Mutating a minibinder against HypA

A tyrosine sits in a loop of the hydrogenase maturation factor HypA, between a helix bearing several glutamines and the first of the strands that make up the rest of the site. HypA is our target, and the binder is a 64-residue miniprotein. Nothing here has been measured: the structures and the outcomes alike come from computational prediction.

Target sequence: MHELSLCQQLLAIVQEQALLQGYRRIKTIYLAVGTLALLEKSAMNLSFDVCAKGTIAEGAELKYVDVPATATCQACQLVVTIHQRYQACPYCHQYLLHVQQGNELIIKAMEAY

Starting binder: QIEEISFEEAKKLMGNFLIYLSGSGVMIFFDEKNNIILIITRKDGKYYYRYDDLKDKKYLKLKQ

In silico complex, binder last:
Amino acid sequence: MHELSLCQQLLAIVQEQALLQGYRRIKTIYLAVGTLALLEKSAMNLSFDVCAKGTIAEGAELKYVDVPATATCQACQLVVTIHQRYQACPYCHQYLLHVQQGNELIIKAMEAY
Amino acid sequence: QIEEISFEEAKKLMGNFLIYLSGSGVMIFFDEKNNIILIITRKDGKYYYRYDDLKDKKYLKLKQ
Repeated sequence: MHELSLCQQLLAIVQEQALLQGYRRIKTIYLAVGTLALLEKSAMNLSFDVCAKGTIAEGAELKYVDVPATATCQACQLVVTIHQRYQACPYCHQYLLHVQQGNELIIKAMEAY
Repeated sequence: QIEEISFEEAKKLMGNFLIYLSGSGVMIFFDEKNNIILIITRKDGKYYYRYDDLKDKKYLKLKQ
């Protein structure tokens, strides 16, 4: 259900923008996916195929670009790359990281014709 | 409006996405607010771009 709602929002955006620019088909949509985002890509692909039927995006491929997550350590003020929300700072080893980015899903680009 | 750009300029603007522009059609780039910021097309081995308020530090906006 989470992926289905995302697909409906994604389609609304890409269809509106493609049609405004005069394009009739969407071939590919490139999504930037934060490494902390809880997104199942296979479920997203299936949901997208269902939602896109009958639209200018039918048959389009979703391609994913991973975006590294970063956090600021509140103890040493360094910006570090993280792989999970709750991890120790790699420099001072305290659990004082504040996530800066890496939990988003963003439309980066699309191919249209 | 459409401007002709070199392959090197297209590569700089598209970065890692240049390898996906394989045929006819266009690549449309978005900002974080889902506004179109760059449109690049390939025609006859050349790359053309159209800005919607992007080109390093200045933009051309499309008005409705």

The starting binder cannot be placed on HypA with any confidence. Each variant is made from the best design so far, the baseline, and its mutations are carried forward only if it improves on that design.

Variant 1. F30V+R50F gives a binder predicted to be looser than the baseline. One mutation trims an aromatic ring from the binder's first strand, and the other replaces a charge with a ring on its third. Neither design has a reliable position on the target, so contacts cannot explain the loss.

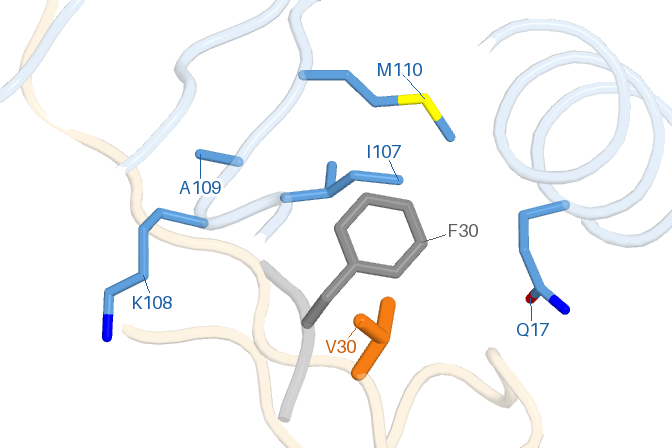
F30V, with the old side chain in gray, the new one in orange, and target residues including Gln17, Ile107 and Met110 in blue. Each close-up shows one of several predicted models, with close polar atoms joined by dashes; a bond that most other predictions lack is treated as absent in the text.

Variant 2. For F17Q+I28F+F29K, the computed verdict is destabilizing for binding. Two binder phenylalanines, one in a loop and one in the first strand, become polar, while position 28 grows bulkier. The placement remains uncertain, so we cannot tell which mutation hurts, and all three are dropped.

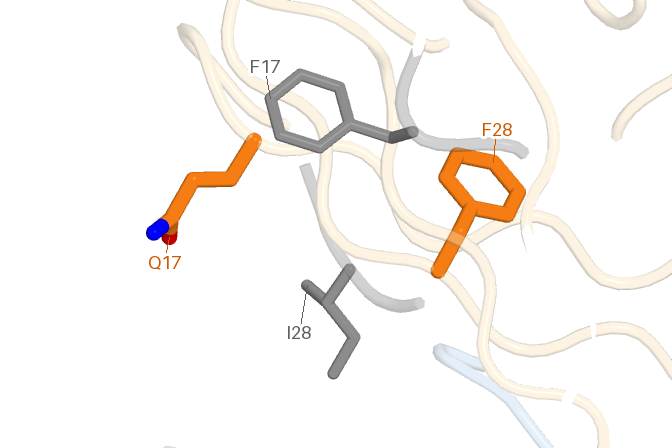
I28F and F17Q, with the old binder laid onto the new pose and no target residue near enough to draw.

Variant 3. Relative to the baseline, V26A+I28V+F30L leaves the predicted association about the same. Three alternating side chains of the binder's first strand shrink but stay hydrophobic. Without a settled complex, this says little about what those positions need, and the starting design remains the baseline.

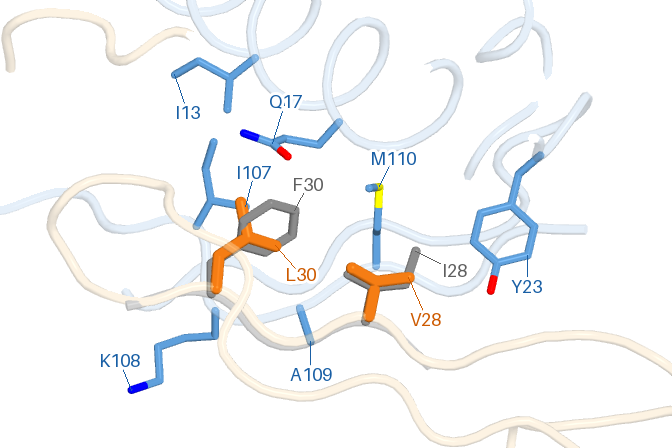
F30L and I28V, with target residues including Gln17, Tyr23, Ile107 and Met110.

Variant 4. Following G25K+L38H+K61R, the complex shows greatly improved predicted binding, and this becomes the baseline. There is now a defined interface to read. Binder Lys25, in the first strand, lies against target Tyr113, while binder Arg61, in the C-terminal loop, rests on target Glu104 and Ile106 and forms a salt bridge with the glutamate. His38, in the binder's second strand, makes no lasting contact. Because the mutations arrive together, none can take the credit alone.

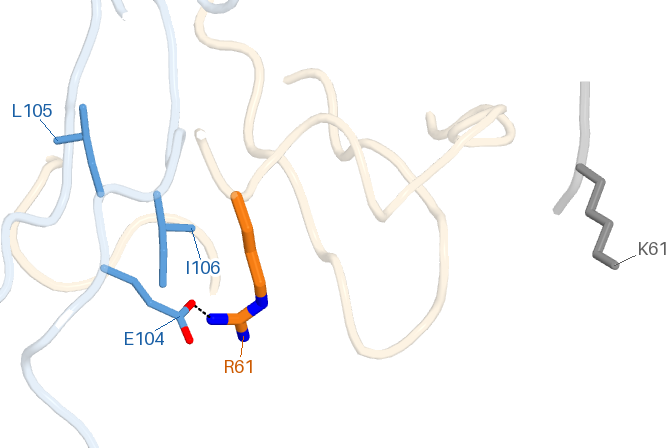
K61R beside target Glu104, Leu105 and Ile106, with the old binder laid onto the new pose.

Variant 5. With I28L, the binder is expected to be on par with the baseline, so the mutation is not kept. Like the isoleucine, the leucine lies against target Tyr23 and Met110 and pairs its backbone with that of Met110. It also reaches target Gln21, which binder Ile37 lets go. Either branching pattern seems to serve this largely hydrophobic patch.

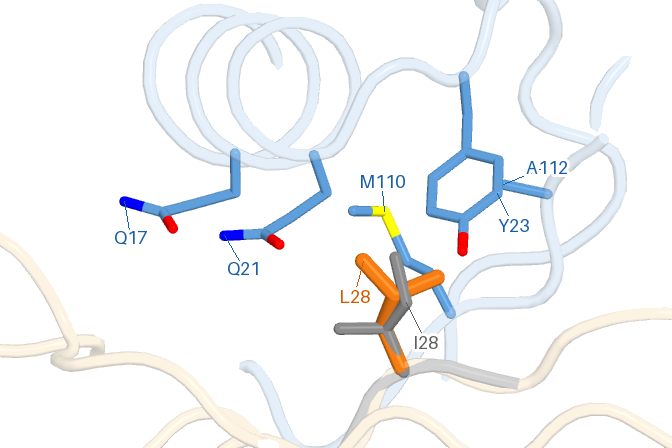
I28L among target Gln17, Gln21, Tyr23, Met110 and Ala112.

Variant 6. The prediction for F17L+S24D is stabilizing for binding, and both loop mutations are carried forward. Binder Phe17 covers target Tyr30, Val65 and Lys108, whereas the leucine keeps only Tyr30. Binder Asp24 gives up the serine's hydrogen bond to target Glu111, and neighbouring Lys25 forms a salt bridge with that glutamate. The exchange of partners may outweigh the lost packing, though neither mutation is tested alone.

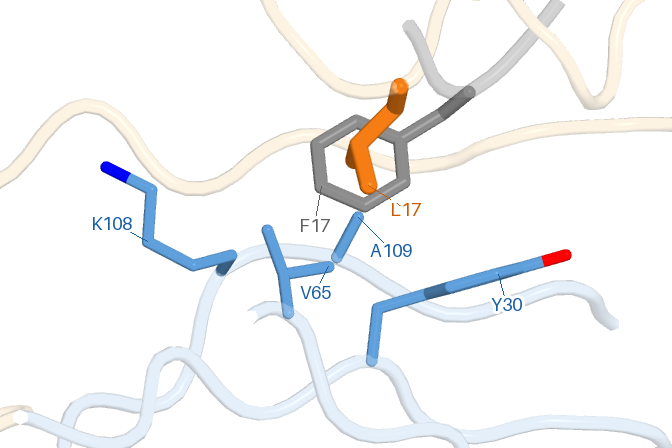
F17L with target Tyr30, Val65, Lys108 and Ala109.

Variant 7. Compared with the baseline, Y59H does not appreciably alter the modelled association and is set aside. Either ring, in the binder's C-terminal loop, only grazes target Ile13, so there is probably little hydrophobic contact for the more polar histidine to lose.

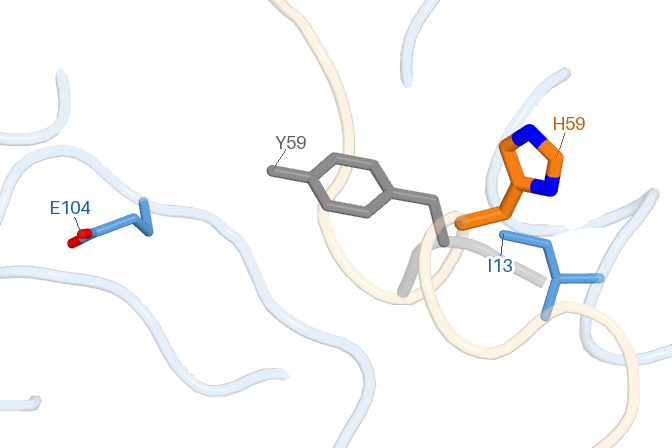
Y59H with target Ile13 and Glu104.

Variant 8. After F29L, predicted binding is severely impaired, and the baseline stands. Phe29, in the binder's first strand, lies on target Ala109, while leucine only skims Ala109 and Lys108. The binder shifts, losing contacts with target Gln17, Leu20 and Gln21 and making others along the same helix. As a single mutation, this is good evidence for the phenylalanine, whose broad ring is probably needed to reach and cover a partner as small as alanine.

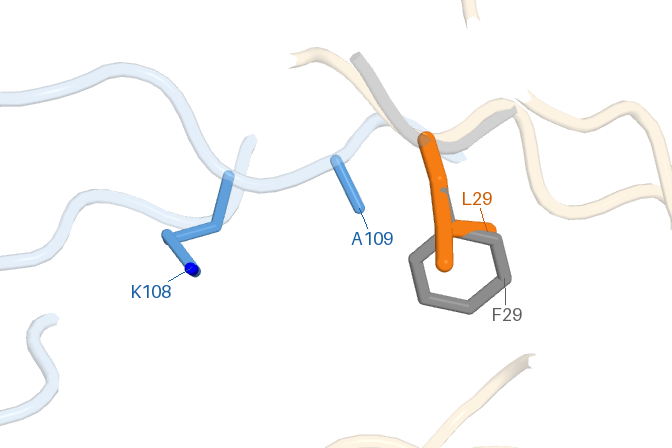
F29L beside target Lys108 and Ala109.

Variant 9. V26F+L54V+L60R is predicted to bind far more loosely than the baseline and is discarded. Binder Phe26 keeps the valine's contacts with target Tyr23 and Ala112, but the shorter Val54 nearly loses target Gln17. Binder Arg60 retains the backbone hydrogen bond to target Ile107 without the leucine's packing. The salt bridge from binder Lys25 and the hydrogen bond from binder Arg50 to target Tyr23 also go, so the damage may have several sources.

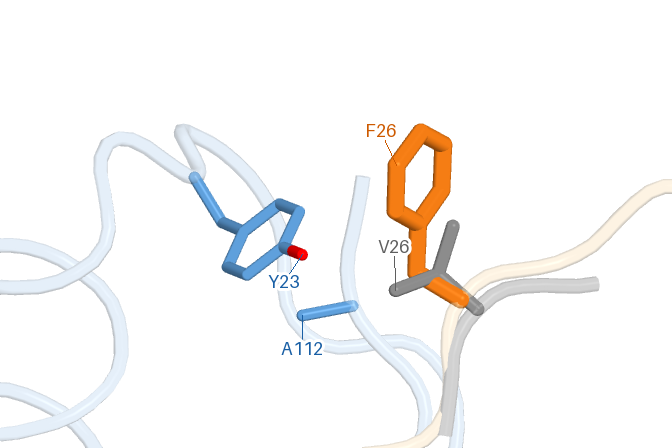
V26F with target Tyr23 and Ala112.

Variant 10. For F29A+F30H, the computed verdict is strongly destabilizing, and neither mutation is kept. Binder Ala29 hardly reaches target Ala109. Binder Phe30 spans helix and strand, touching target Gln17 and Ile107 through Met110. Histidine hydrogen-bonds to the target backbone but packs only against Lys108. Variant 8 suggests that losing the ring at 29 could suffice, so the histidine's share is uncertain.

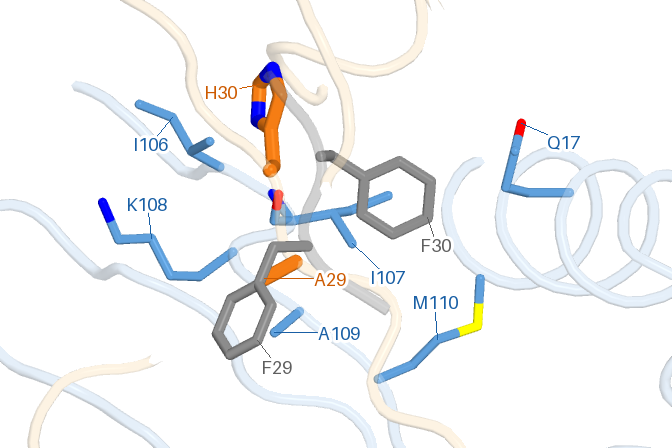
F30H and F29A with target Gln17 and the stretch from Ile106 to Met110.

Variant 11. Against the baseline, Y59S makes no real difference to the predicted association and is not retained. Serine, like tyrosine, makes only glancing contact with target Ile13. That the whole ring can go supports the view that this binder position contributes little.

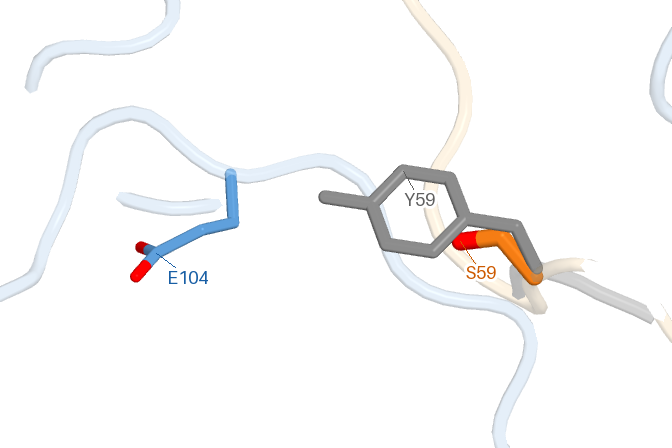
Y59S with target Glu104.

Variant 12. Following R61K, modelled binding is essentially unchanged, and the baseline keeps its arginine. The lysine still lies along target Glu104 and Ile106 but does not form the salt bridge. This reverses one mutation of variant 4, so that bridge looks dispensable here, and the earlier gain more likely owes to G25K, L38H or both.

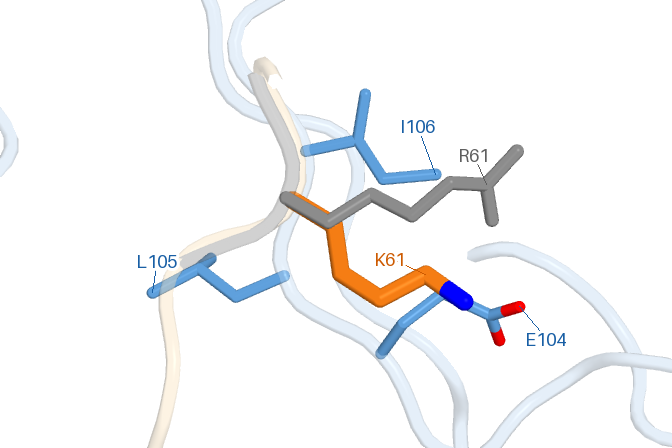
R61K beside target Glu104, Leu105 and Ile106.

Variant 13. Y20E yields a binder predicted to be tighter, and it becomes the baseline. Binder Tyr20, in a loop, leans on target Tyr30 and Lys63, whereas the glutamate merely brushes Tyr30 and Glu111. Nearby, binder Leu17 gains target Val65 and Lys108, and binder Ile19 settles against Tyr30 as binder Met27 leaves it. The benefit seems indirect: removing the bulky ring may let the loop's aliphatic side chains seat better.

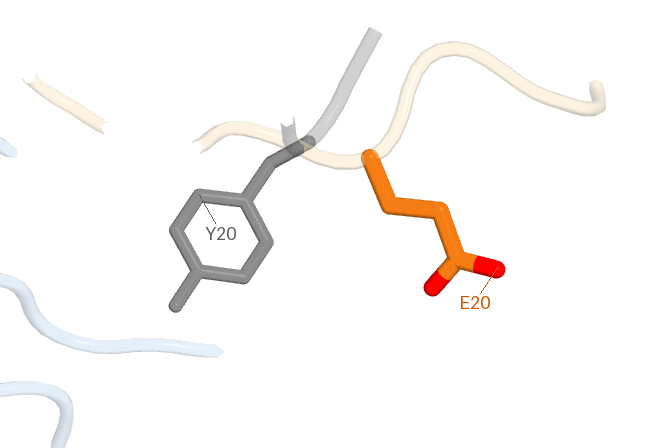
Y20E, with the old binder laid onto the new pose and no target residue close enough to draw.

Variant 14. V26A+T41E is computed to destabilize binding and is dropped. Binder Ala26 keeps the backbone pairing with target Ala112 and still touches target Tyr23. In the binder's second strand, Glu41 adds a hydrogen bond to that tyrosine, where threonine has no steady contact. However, binder Lys25 loses its salt bridge to target Glu111. That loss, or alanine's smaller hydrophobic surface, may outweigh the new bond.

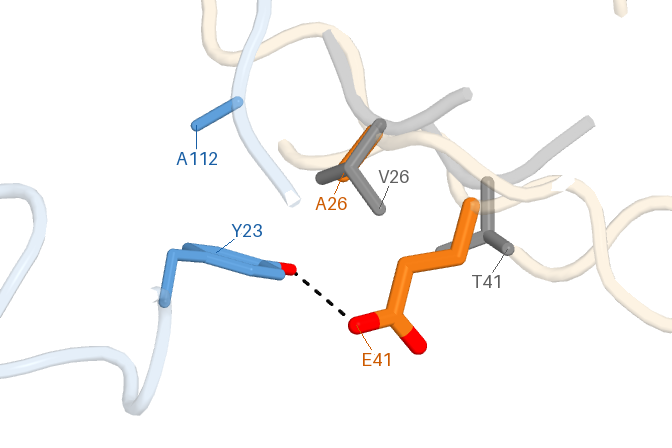
V26A and T41E with target Tyr23 and Ala112.

Variant 15. Relative to the baseline, V26A+Y59I weakens the predicted association and is also dropped. Both positions keep their partners, but binder Leu17 loses target Val65 and Lys108, and binder Ile19 loses target Tyr30. Since position 59 has tolerated other residues and V26A appears in two consecutive losses, suspicion falls on the alanine, although it is not tested alone.

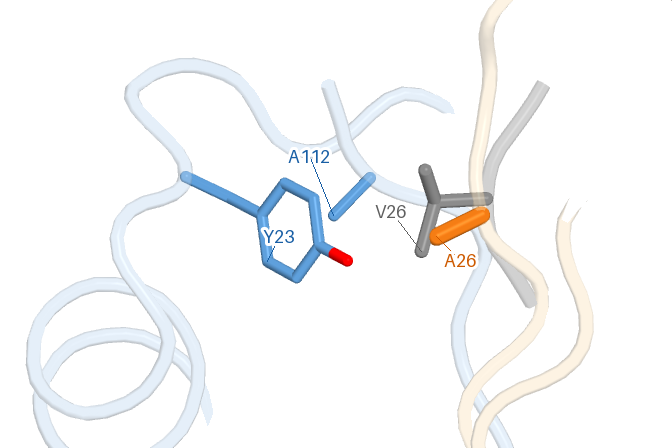
V26A beside target Tyr23 and Ala112.

Variant 16. After I28L+Y59I, the complex shows about the same predicted binding, and the baseline stays. Binder Leu28 again takes over the contact of binder Ile37 with target Gln21, and Ile59 now rests against target Ile13 with no evident benefit. Seeing Y59I tolerated here strengthens the case against V26A.

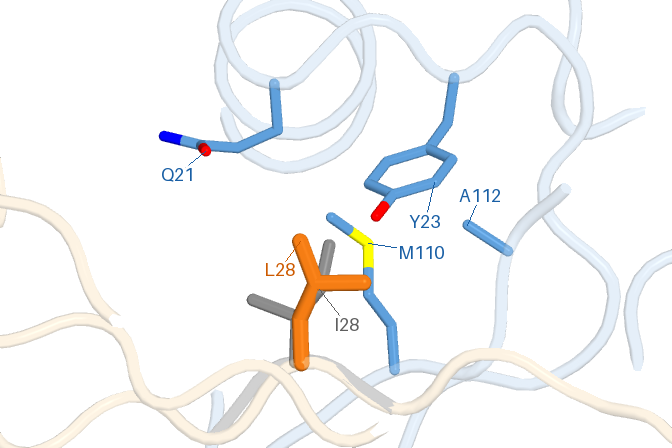
I28L with target Gln21, Tyr23, Met110 and Ala112.

Variant 17. With I39V+D52Y, the binder is expected to be looser than the baseline, so the pair is rejected. In the binder's second strand, Val39 largely loses the isoleucine's contact with target Gln21, and Ile37 comes away too. In the third, Tyr52 hydrogen-bonds to that glutamine as the aspartate does, and adds packing. The ring may crowd this spot or fail to make up for the lost aliphatic contacts.

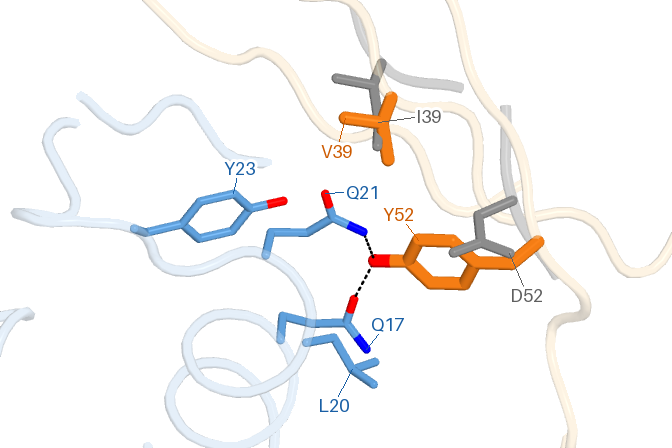
D52Y and I39V with target Gln17, Leu20, Gln21 and Tyr23.

Variant 18. For K25Y+K55L, the predicted verdict is strongly destabilizing, and the baseline is retained. Binder Tyr25 lies against target Glu111 but cannot replace the lysine's salt bridge, and binder Leu55 loses a faint contact with target Gln17. The binder shifts, and its Leu17 and Ile19 lose packing. The lysine at 25 seems the likelier loss, despite its proximity to the like charge of target Lys27, but the two mutations are not separated.

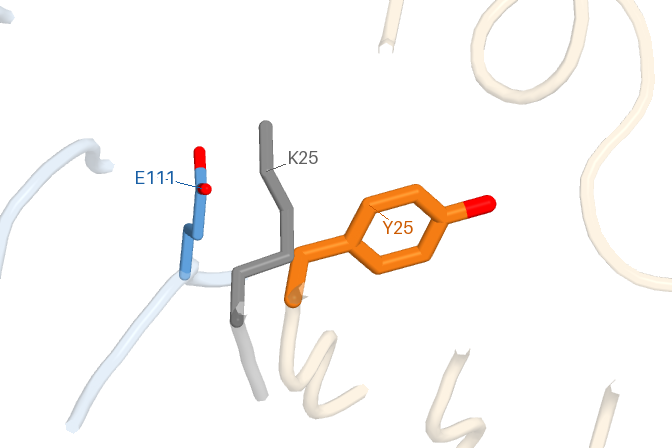
K25Y beside target Glu111.

The best design overall is variant 13, which carries F17L+Y20E+S24D+G25K+L38H+K61R. It is predicted to bind far better than the start, with a confidently modelled interface.

Final binder: QIEEISFEEAKKLMGNLLIELSGDKVMIFFDEKNNIIHIITRKDGKYYYRYDDLKDKKYLRLKQ

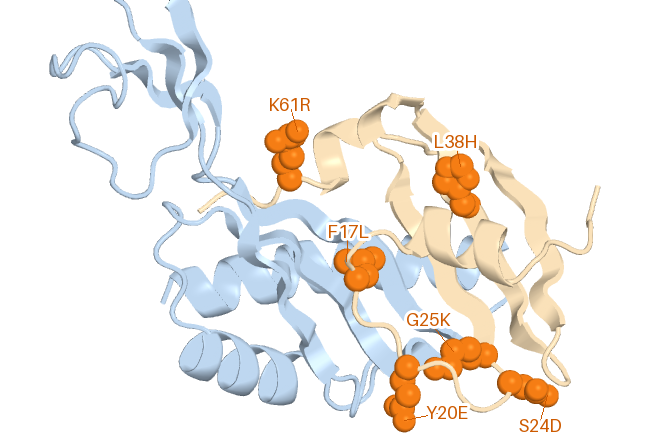
The whole final complex, with the target in pale blue, the binder in pale orange, and the side chains that differ from the start as orange spheres.

The predictions favor a binder that pairs its backbone with HypA's C-terminal strand, using positions 26, 28 and 30 against target Ala112, Met110 and Lys108, and positions 60 and 62 against target Ile107 and Leu105. Hydrophobic side chains accompany that pairing. The clearest preference is for phenylalanine at binder position 29, over target Ala109, while 28 accepts isoleucine or leucine. Binder Val26, Phe30 and Leu60 look worth keeping, on the evidence of combined mutations. Binder Leu62 packs against both helix and strand but is untested.

Around this core, the models favor lysine at binder position 25 near target Glu111, and aliphatic residues at 17 and 19 against target Tyr30, with glutamate rather than tyrosine at 20. Target Gln21 is held by binder Ile37 and Ile39, with hydrogen bonds from binder Arg50 and Asp52. Binder position 59 is permissive, and 61 takes lysine or arginine. The predictions argue against shrinking the first strand's hydrophobic side chains or trading established packing for polar groups, since intact backbone pairing, or even an added hydrogen bond, can accompany weaker predicted binding.